The target is a DUF1311 domain-containing protein from Rhizobium: MRIVILALGIAATISSEAPTAEPDHWQKMYLSCLSADVIVNAHRSCIPPSDLFVAAESECKGSLRLADQEIEMRHALDGAKRLARTEAWRSEVEEYRKRVIAMAVEVQINKRHCP

The starting binder is a nanobody (VHH): QVQLVESGGGLVQAGGSLRLSCAASGLTSRIFGMAWFRRAPGKEREFVAAIEVFFGITYYADSVKGRFTISRDHAKNTVSLQMNSLRPEDTAVYYCAAKLLSSNFDPFDENDIDYWGQGTRVTVSA

Predicted structure:
Amino acid sequence: MRIVILALGIAATISSEAPTAEPDHWQKMYLSCLSADVIVNAHRSCIPPSDLFVAAESECKGSLRLADQEIEMRHALDGAKRLARTEAWRSEVEEYRKRVIAMAVEVQINKRHCP
Amino acid sequence: QVQLVESGGGLVQAGGSLRLSCAASGLTSRIFGMAWFRRAPGKEREFVAAIEVFFGITYYADSVKGRFTISRDHAKNTVSLQMNSLRPEDTAVYYCAAKLLSSNFDPFDENDIDYWGQGTRVTVSA
């Protein structure tokens, strides 16, 4: 896939919607880094999950930087699409934050018996 | 102590499909991610696909996107790899891998993997 792996492809083409499937390695790595860090520490302490998430953001900032670069490069030729994807990405992270915090609360209540 | 057992390998013609399965046993509650790697003859082992077990985030190597699907049966601690539109270059030994819950997670780095299965051979004939 010329666009193979980068992005796209069908007999037709660009309709290019094909690749849209996988946003992306570093975006996914950042999300996984956040959840791993929060959940590990929720198992280990009763620190409020929102504080655990702030700490995870610091631990995972390298992955975030790579995720941001990934969006930049994917849409290098279309600034409007780049801005739109960046805004969507920030919203996805915020929704993900809510889900991770909810999981951490569940871990602390059910496993740690935190007050 | 996690043990991983792969199954489902075999011989298939190009264009065909095959489904690999990996059953995890032992201290599986500590598993954070599961993955498939493969080693073709004469080549280095390479990443194929991974799934993070809490939120189901999936990862694929560029060479398999759109053809392979990783999925997890939470109730049975089983991960599967559905391989469609197989090509001769997909011929390899496929290894199941598991990553335990830790703050350092990189499913693409084989050196970050905690447990490996024995491997199952997939041969795709022209």
């Amino acid at each position: 896939m010329r666009i193979v792996i980068l992005a796209l492809g069908i007999a037709a083409t660009i309709s290019s919607e094909a690749p849209t499937a996988e946003p992306d390695h570093w975006q996914k790595m950042y999300l996984s880094c956040l959840s791993a860090d929060v959940i590990v520490n929720a198992h280990r302490s009763c620190i409020p999950p929102s504080d655990l998430f702030v700490a995870a953001e610091s631990e995972c900032k390298g992955s975030l930087r790579l995720a941001d670069q990934e969006i930049e490069m994917r849409h290098a030729l279309d600034g409007a699409k780049r801005l739109a994807r960046t805004e969507a990405w920030r919203s996805e992270v915020e929704e993900y934050r809510k889900r991770v915090i909810a999981m951490a609360v569940e871990v602390q209540i059910n496993k740690r018996h935190c007050p | 102590q996690v043990q991983l057992v792969e199954s489902g390998g075999g011989l298939v013609q190009a264009g065909g499909s095959l489904r690999l399965s990996c059953a995890a046993s032992g201290l599986t509650s500590r598993i954070f991610g599961m993955a498939w790697f493969r080693r073709a003859p004469g080549k280095e082992r390479e990443f194929v696909a991974a799934i993070e077990v809490f939120f189901g985030i999936t990862y694929y190597a560029d060479s398999v996107k759109g053809r392979f699907t990783i999925s997890r049966d939470h109730a049975k601690n089983t991960v599967s790899l559905q391989m469609n539109s197989l090509r001769p270059e997909d011929t390899a030994v496929y290894y199941c891998a598991a990553k335990l819950l830790s703050s350092n997670f990189d499913p693409f780095d084989e050196n970050d993997i905690d447990y490996w299965g024995q491997g199952t051979r997939v041969t795709v004939s022209a």

The site is mostly helical. The nanobody's CDR2 loop lies against target residues including Lys28, Ile39, Tyr96 and Met103, while CDR3 covers His25, Met29 and Val40, and CDR1 touches Ala36. Numbering runs sequentially along each chain, not by an antibody scheme. All structures and outcomes here are computed predictions, so real binding may differ. Each candidate is built on the current lead, the best design so far, and compared with it.

What does D106G do in CDR3, where Asp106 rests against the target's Met29? The candidate ranks lower than the starting design, and the model can no longer place the binder with confidence. Glycine may make the loop too flexible, though there are no reliable contacts to check that against.

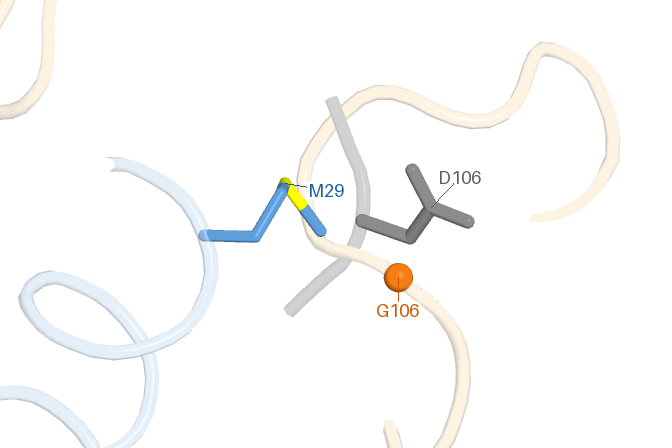
D106G laid onto the earlier pose near Met29, with the old side chain in gray, the new residue in orange and the target's residues in blue. Throughout, dashed lines are the polar contacts of just the one model drawn; only those that persist from model to model count as bonds in the text.

What if that same contact with Met29 goes to a long, nonpolar side chain, with D106M? Predicted binding is about the same, and the lead stays. Met106 finds no steady partner, and the binder's Ile57 and Phe108 lose touch with target Leu31 and Met29, respectively. The aspartate itself seems dispensable in this design.

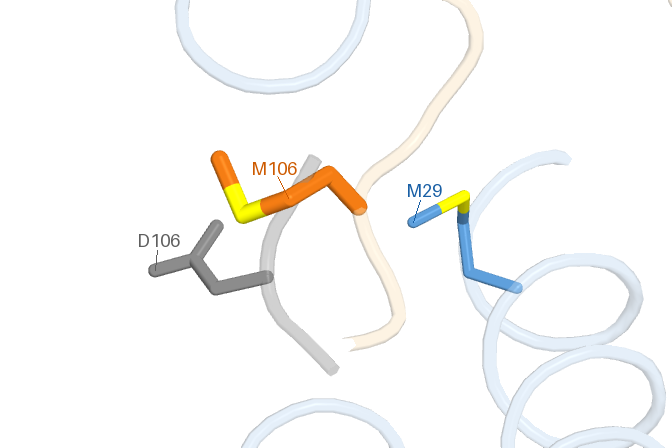
D106M beside the target's Met29.

How does Y59H fare in CDR2, where Tyr59 packs against target Lys28 and Met29 and hydrogen-bonds to Ser32 and the Lys28 backbone? It ranks about level with the lead and is not kept. Histidine preserves the packing without the hydrogen bonds, which suggests that a ring lying on this helix matters more than those bonds do.

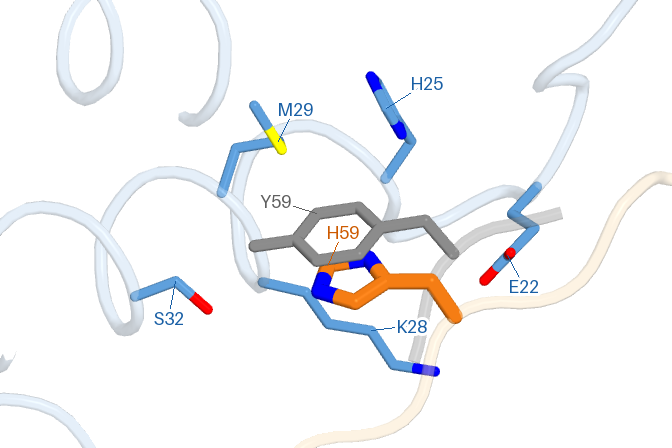
Y59H with target residues Glu22, His25, Lys28, Met29 and Ser32.

Phe55 of CDR2 sits among the target's Ser35, Tyr96, Arg99, Val100 and Met103, so what follows from F55S? The substitution is predicted to destabilize the complex. No dependable pose emerges, probably because a small, polar serine cannot fill the largely nonpolar pocket that held the ring.

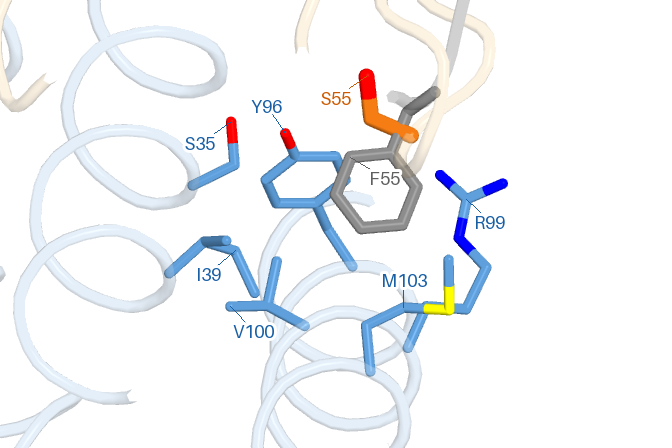
F55S among target residues Ser35, Ile39, Tyr96, Arg99, Val100 and Met103.

What about E52V together with F105I? Glu52 in CDR2 only grazes target Ser32 and Tyr96, while Phe105 in CDR3 leans on Ser32. The pair ranks lower, and the binder's placement becomes uncertain. Either β-branched side chain could disturb its loop, but their effects cannot be separated.

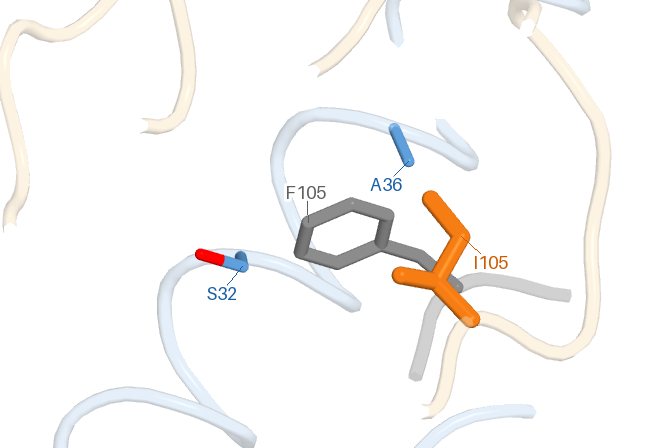
F105I laid onto the earlier pose, near target Ser32 and Ala36.

What happens when F32H and F55Y make both rings more polar? Phe32 in CDR1 touches target Ala36, and Phe55 fills the pocket beside Tyr96. This candidate is predicted to bind more weakly, with no trustworthy pose. Burying polar groups against nonpolar surface may be the cost, at either position or both.

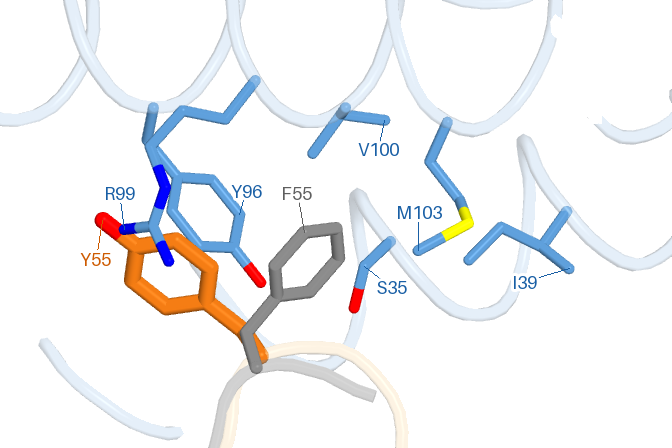
F55Y laid onto the earlier pose, among target residues including Tyr96, Arg99, Val100 and Met103.

Does T58R matter in CDR2, where Thr58 hydrogen-bonds through its backbone to target Lys28? The ranking hardly moves, and the starting design remains the lead. Arginine makes the same bond, as one might expect of a contact that does not use the side chain.

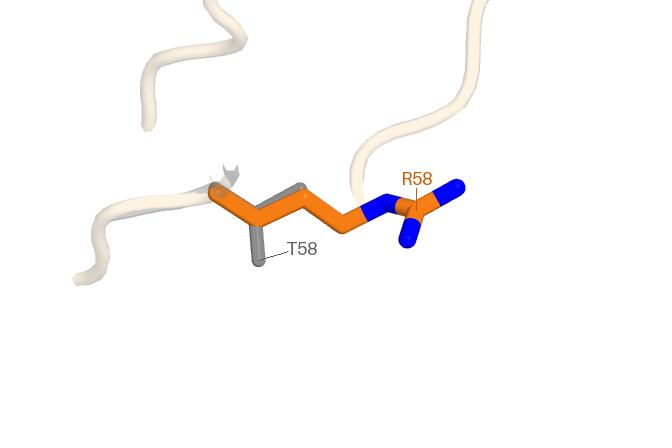
T58R, with the old binder laid onto the new pose and no target residue close enough to draw.

What comes of F54Y, which adds a hydroxyl to a CDR2 ring resting on target Ile39? The candidate is predicted to bind more tightly and becomes the current lead. Tyr54 keeps Ile39 and also reaches Met103, although the binder's Phe108 slips off target Met29. Broader coverage of the nonpolar patch may account for the gain.

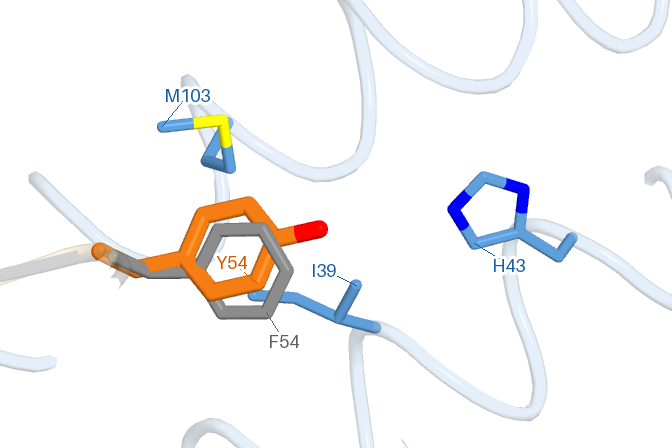
F54Y with target residues Ile39, His43 and Met103.

How does CDR3 respond to P107M, which replaces a proline lying against target Met29? This substitution is predicted to stabilize the complex and is carried forward. Met107 has no lasting target contact, but the binder's Phe105 now meets Met29 and Cys33, and Phe108 returns to Met29. Removing proline's backbone constraint plausibly lets its neighbors settle onto the helix.

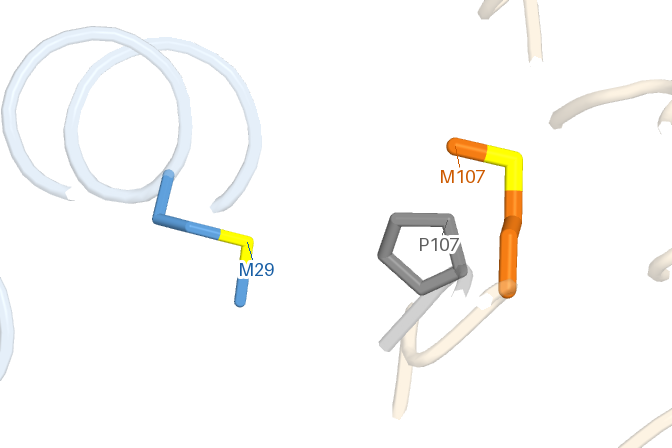
P107M near the target's Met29.

What do F105P and D109S do to the same loop? Phe105 now contacts target Met29, Ser32 and Cys33, whereas Asp109 has no regular partner. The candidate ranks higher, and both substitutions join the lead. Pro105 sits against target Ala36, Ser109 stays unengaged, and the binder's Tyr59 picks up His25. A better loop shape is possible, but the contacts do not clearly explain the gain or assign it to either change.

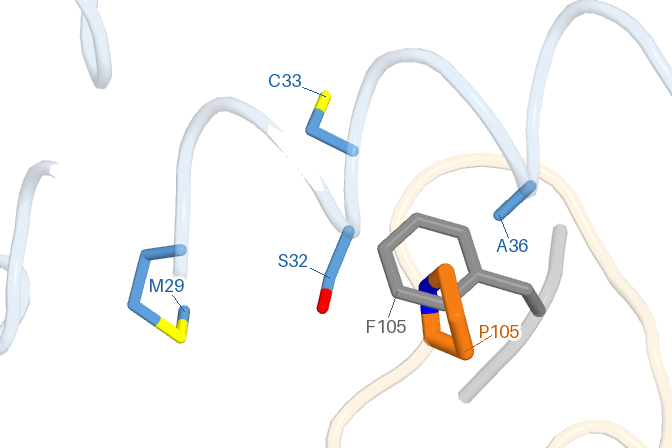
F105P with target residues Met29, Ser32, Cys33 and Ala36.

And S103R with F108T, also in CDR3? Ser103 hydrogen-bonds to target Asp37, and Phe108 lies over His25 and Met29. The result is predicted to bind more tightly and takes over as the current lead. Arg103 forms salt bridges with target Asp37 and Glu59 and packs against Val40, while Thr108 just brushes His25. Elsewhere, the binder's Asp106 gains contact with Met29, its Tyr60 loses a backbone hydrogen bond to Glu22, and its Asp62 leaves Ala21. A long, positive side chain suits this acidic patch and may outweigh those losses, though neither substitution is tested alone.

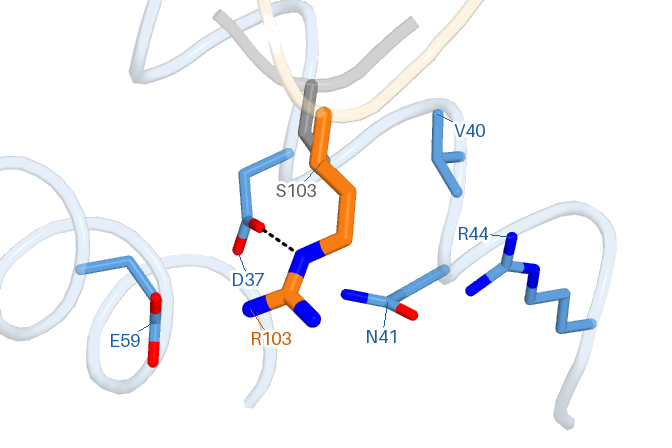
S103R with target residues Asp37, Val40, Asn41, Arg44 and Glu59.

What if Y54F now takes the hydroxyl back off Tyr54, which touches target Ile39 and Met103? The reversal ranks lower, so tyrosine stays. Phenylalanine reaches both residues here, so contact with Met103 cannot by itself explain tyrosine's advantage. What disappears is a hydrogen bond that the lead has acquired between its Arg30 and target His43, hinting that the hydroxyl helps indirectly.

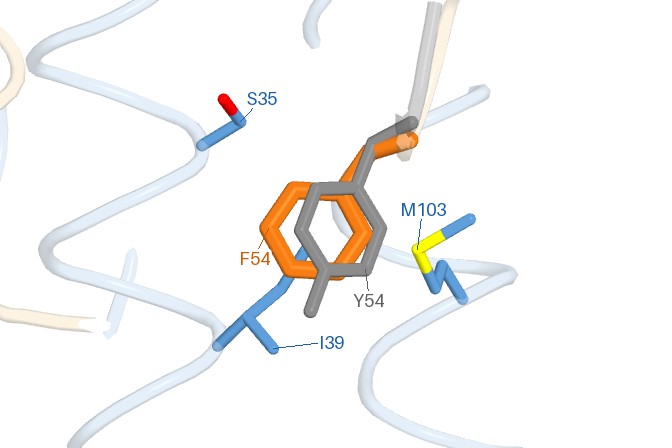
Y54F with target residues Ser35, Ile39 and Met103.

Arg30 in CDR1 both packs against and hydrogen-bonds to target His43, so how does R30T compare? It is predicted to bind more weakly. Thr30 makes no steady contact, presumably because it is too short. The binder's Arg103 also ends up near target Arg44, where like charges may repel.

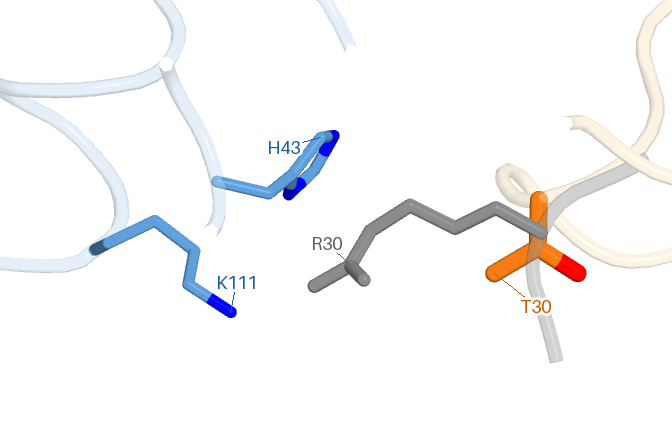
R30T with target residues His43 and Lys111.

What is the effect of S102T plus D106I in CDR3? Ser102 skims target Ala36 and Val40, and Asp106 rests on Met29. Together they are predicted to destabilize the complex. Thr102 touches as lightly as serine did, Ile106 only grazes Met29, and CDR1 loses both Arg30's hydrogen bond to target His43 and Phe32's packing on target Ser32. The branched side chains may shift how the binder sits, though which one matters is unclear.

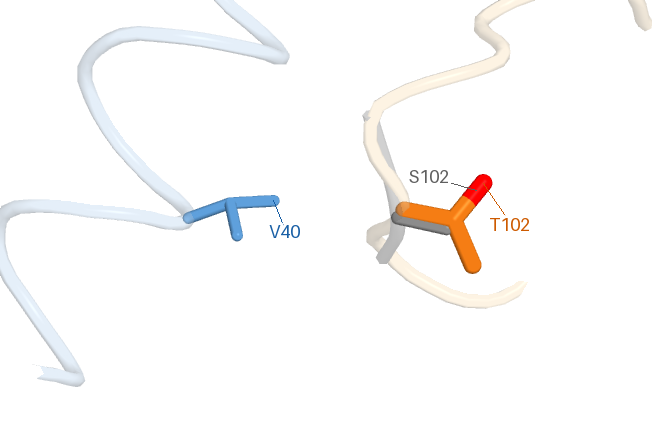
S102T beside the target's Val40.

How about R30Y with Y54I, changing the arginine bonded to target His43 and the tyrosine on Ile39 and Met103? This candidate ranks far lower. Tyr30 lies against His43 without the hydrogen bond, Ile54 contacts Ser35, Ile39 and Met103, and the binder's Phe32 loses target Ser32. Replacing either residue alone was unfavorable earlier, so both may contribute, but the contacts do not explain so large a drop.

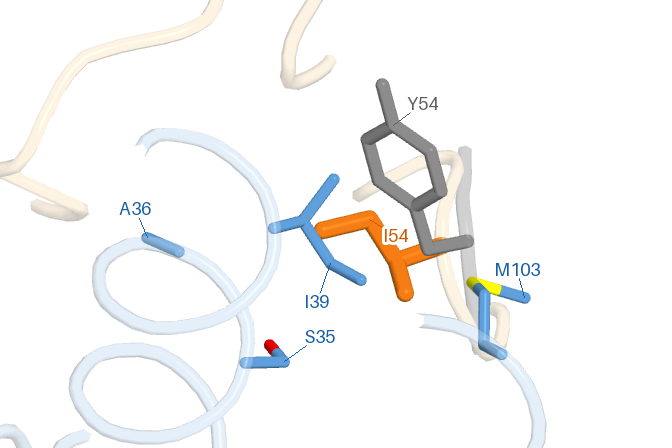
Y54I with target residues Ser35, Ala36, Ile39 and Met103.

Where does pairing F55D with D106I land, given Phe55's place in the pocket by target Tyr96 and Asp106's contact with Met29? It is predicted to bind far more weakly, and the model settles on no reliable arrangement. Putting a charge into a largely nonpolar pocket is a likely cause, in keeping with the serine result, although D106I may share the blame.

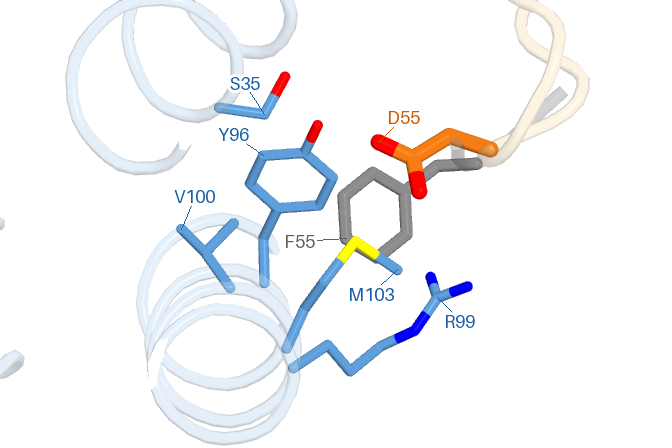
F55D laid onto the earlier pose, among target residues Ser35, Tyr96, Arg99, Val100 and Met103.

The best design overall carries F54Y, S103R, F105P, P107M, F108T and D109S. It ranks far higher than the starting nanobody, and its interface is predicted with confidence.

Its sequence is: QVQLVESGGGLVQAGGSLRLSCAASGLTSRIFGMAWFRRAPGKEREFVAAIEVYFGITYYADSVKGRFTISRDHAKNTVSLQMNSLRPEDTAVYYCAAKLLSRNPDMTSENDIDYWGQGTRVTVSA

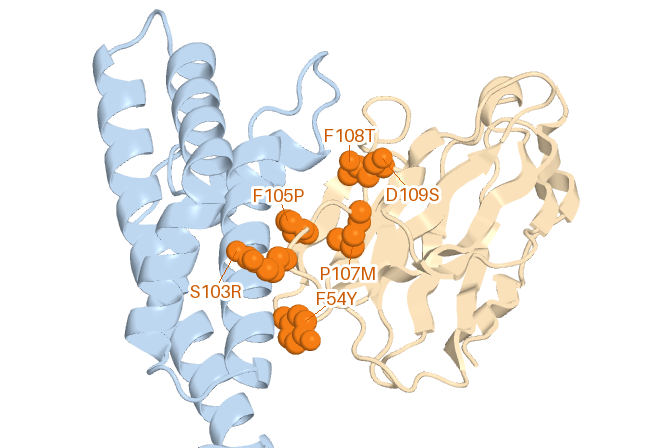
The final complex, with the target in pale blue, the binder in pale orange and the side chains that differ from the start as orange spheres.

The predictions favor a binder anchored by aromatic residues in CDR2. Phe55 fills the pocket lined by target Tyr96, Val100 and Met103, and position 54 does better with tyrosine than phenylalanine over Ile39. Ile57 and a ring at 59 cover the surface around target Lys28, while position 58 works through its backbone and tolerates arginine. In CDR1, the favored design has Arg30 reaching target His43 and Phe32 resting on Ser32 and Ala36.

In CDR3, the predictions favor Arg103 facing the target's acidic Asp37 and Glu59, and Pro105, which in the final model lies on Met29, Ser32 and Cys33, although each arrived with a second substitution. Methionine is preferred to proline at 107, apparently for the shape it allows the loop. The changes they discourage are small, polar or charged residues at 55, glycine at 106, and giving up Arg30 or Tyr54.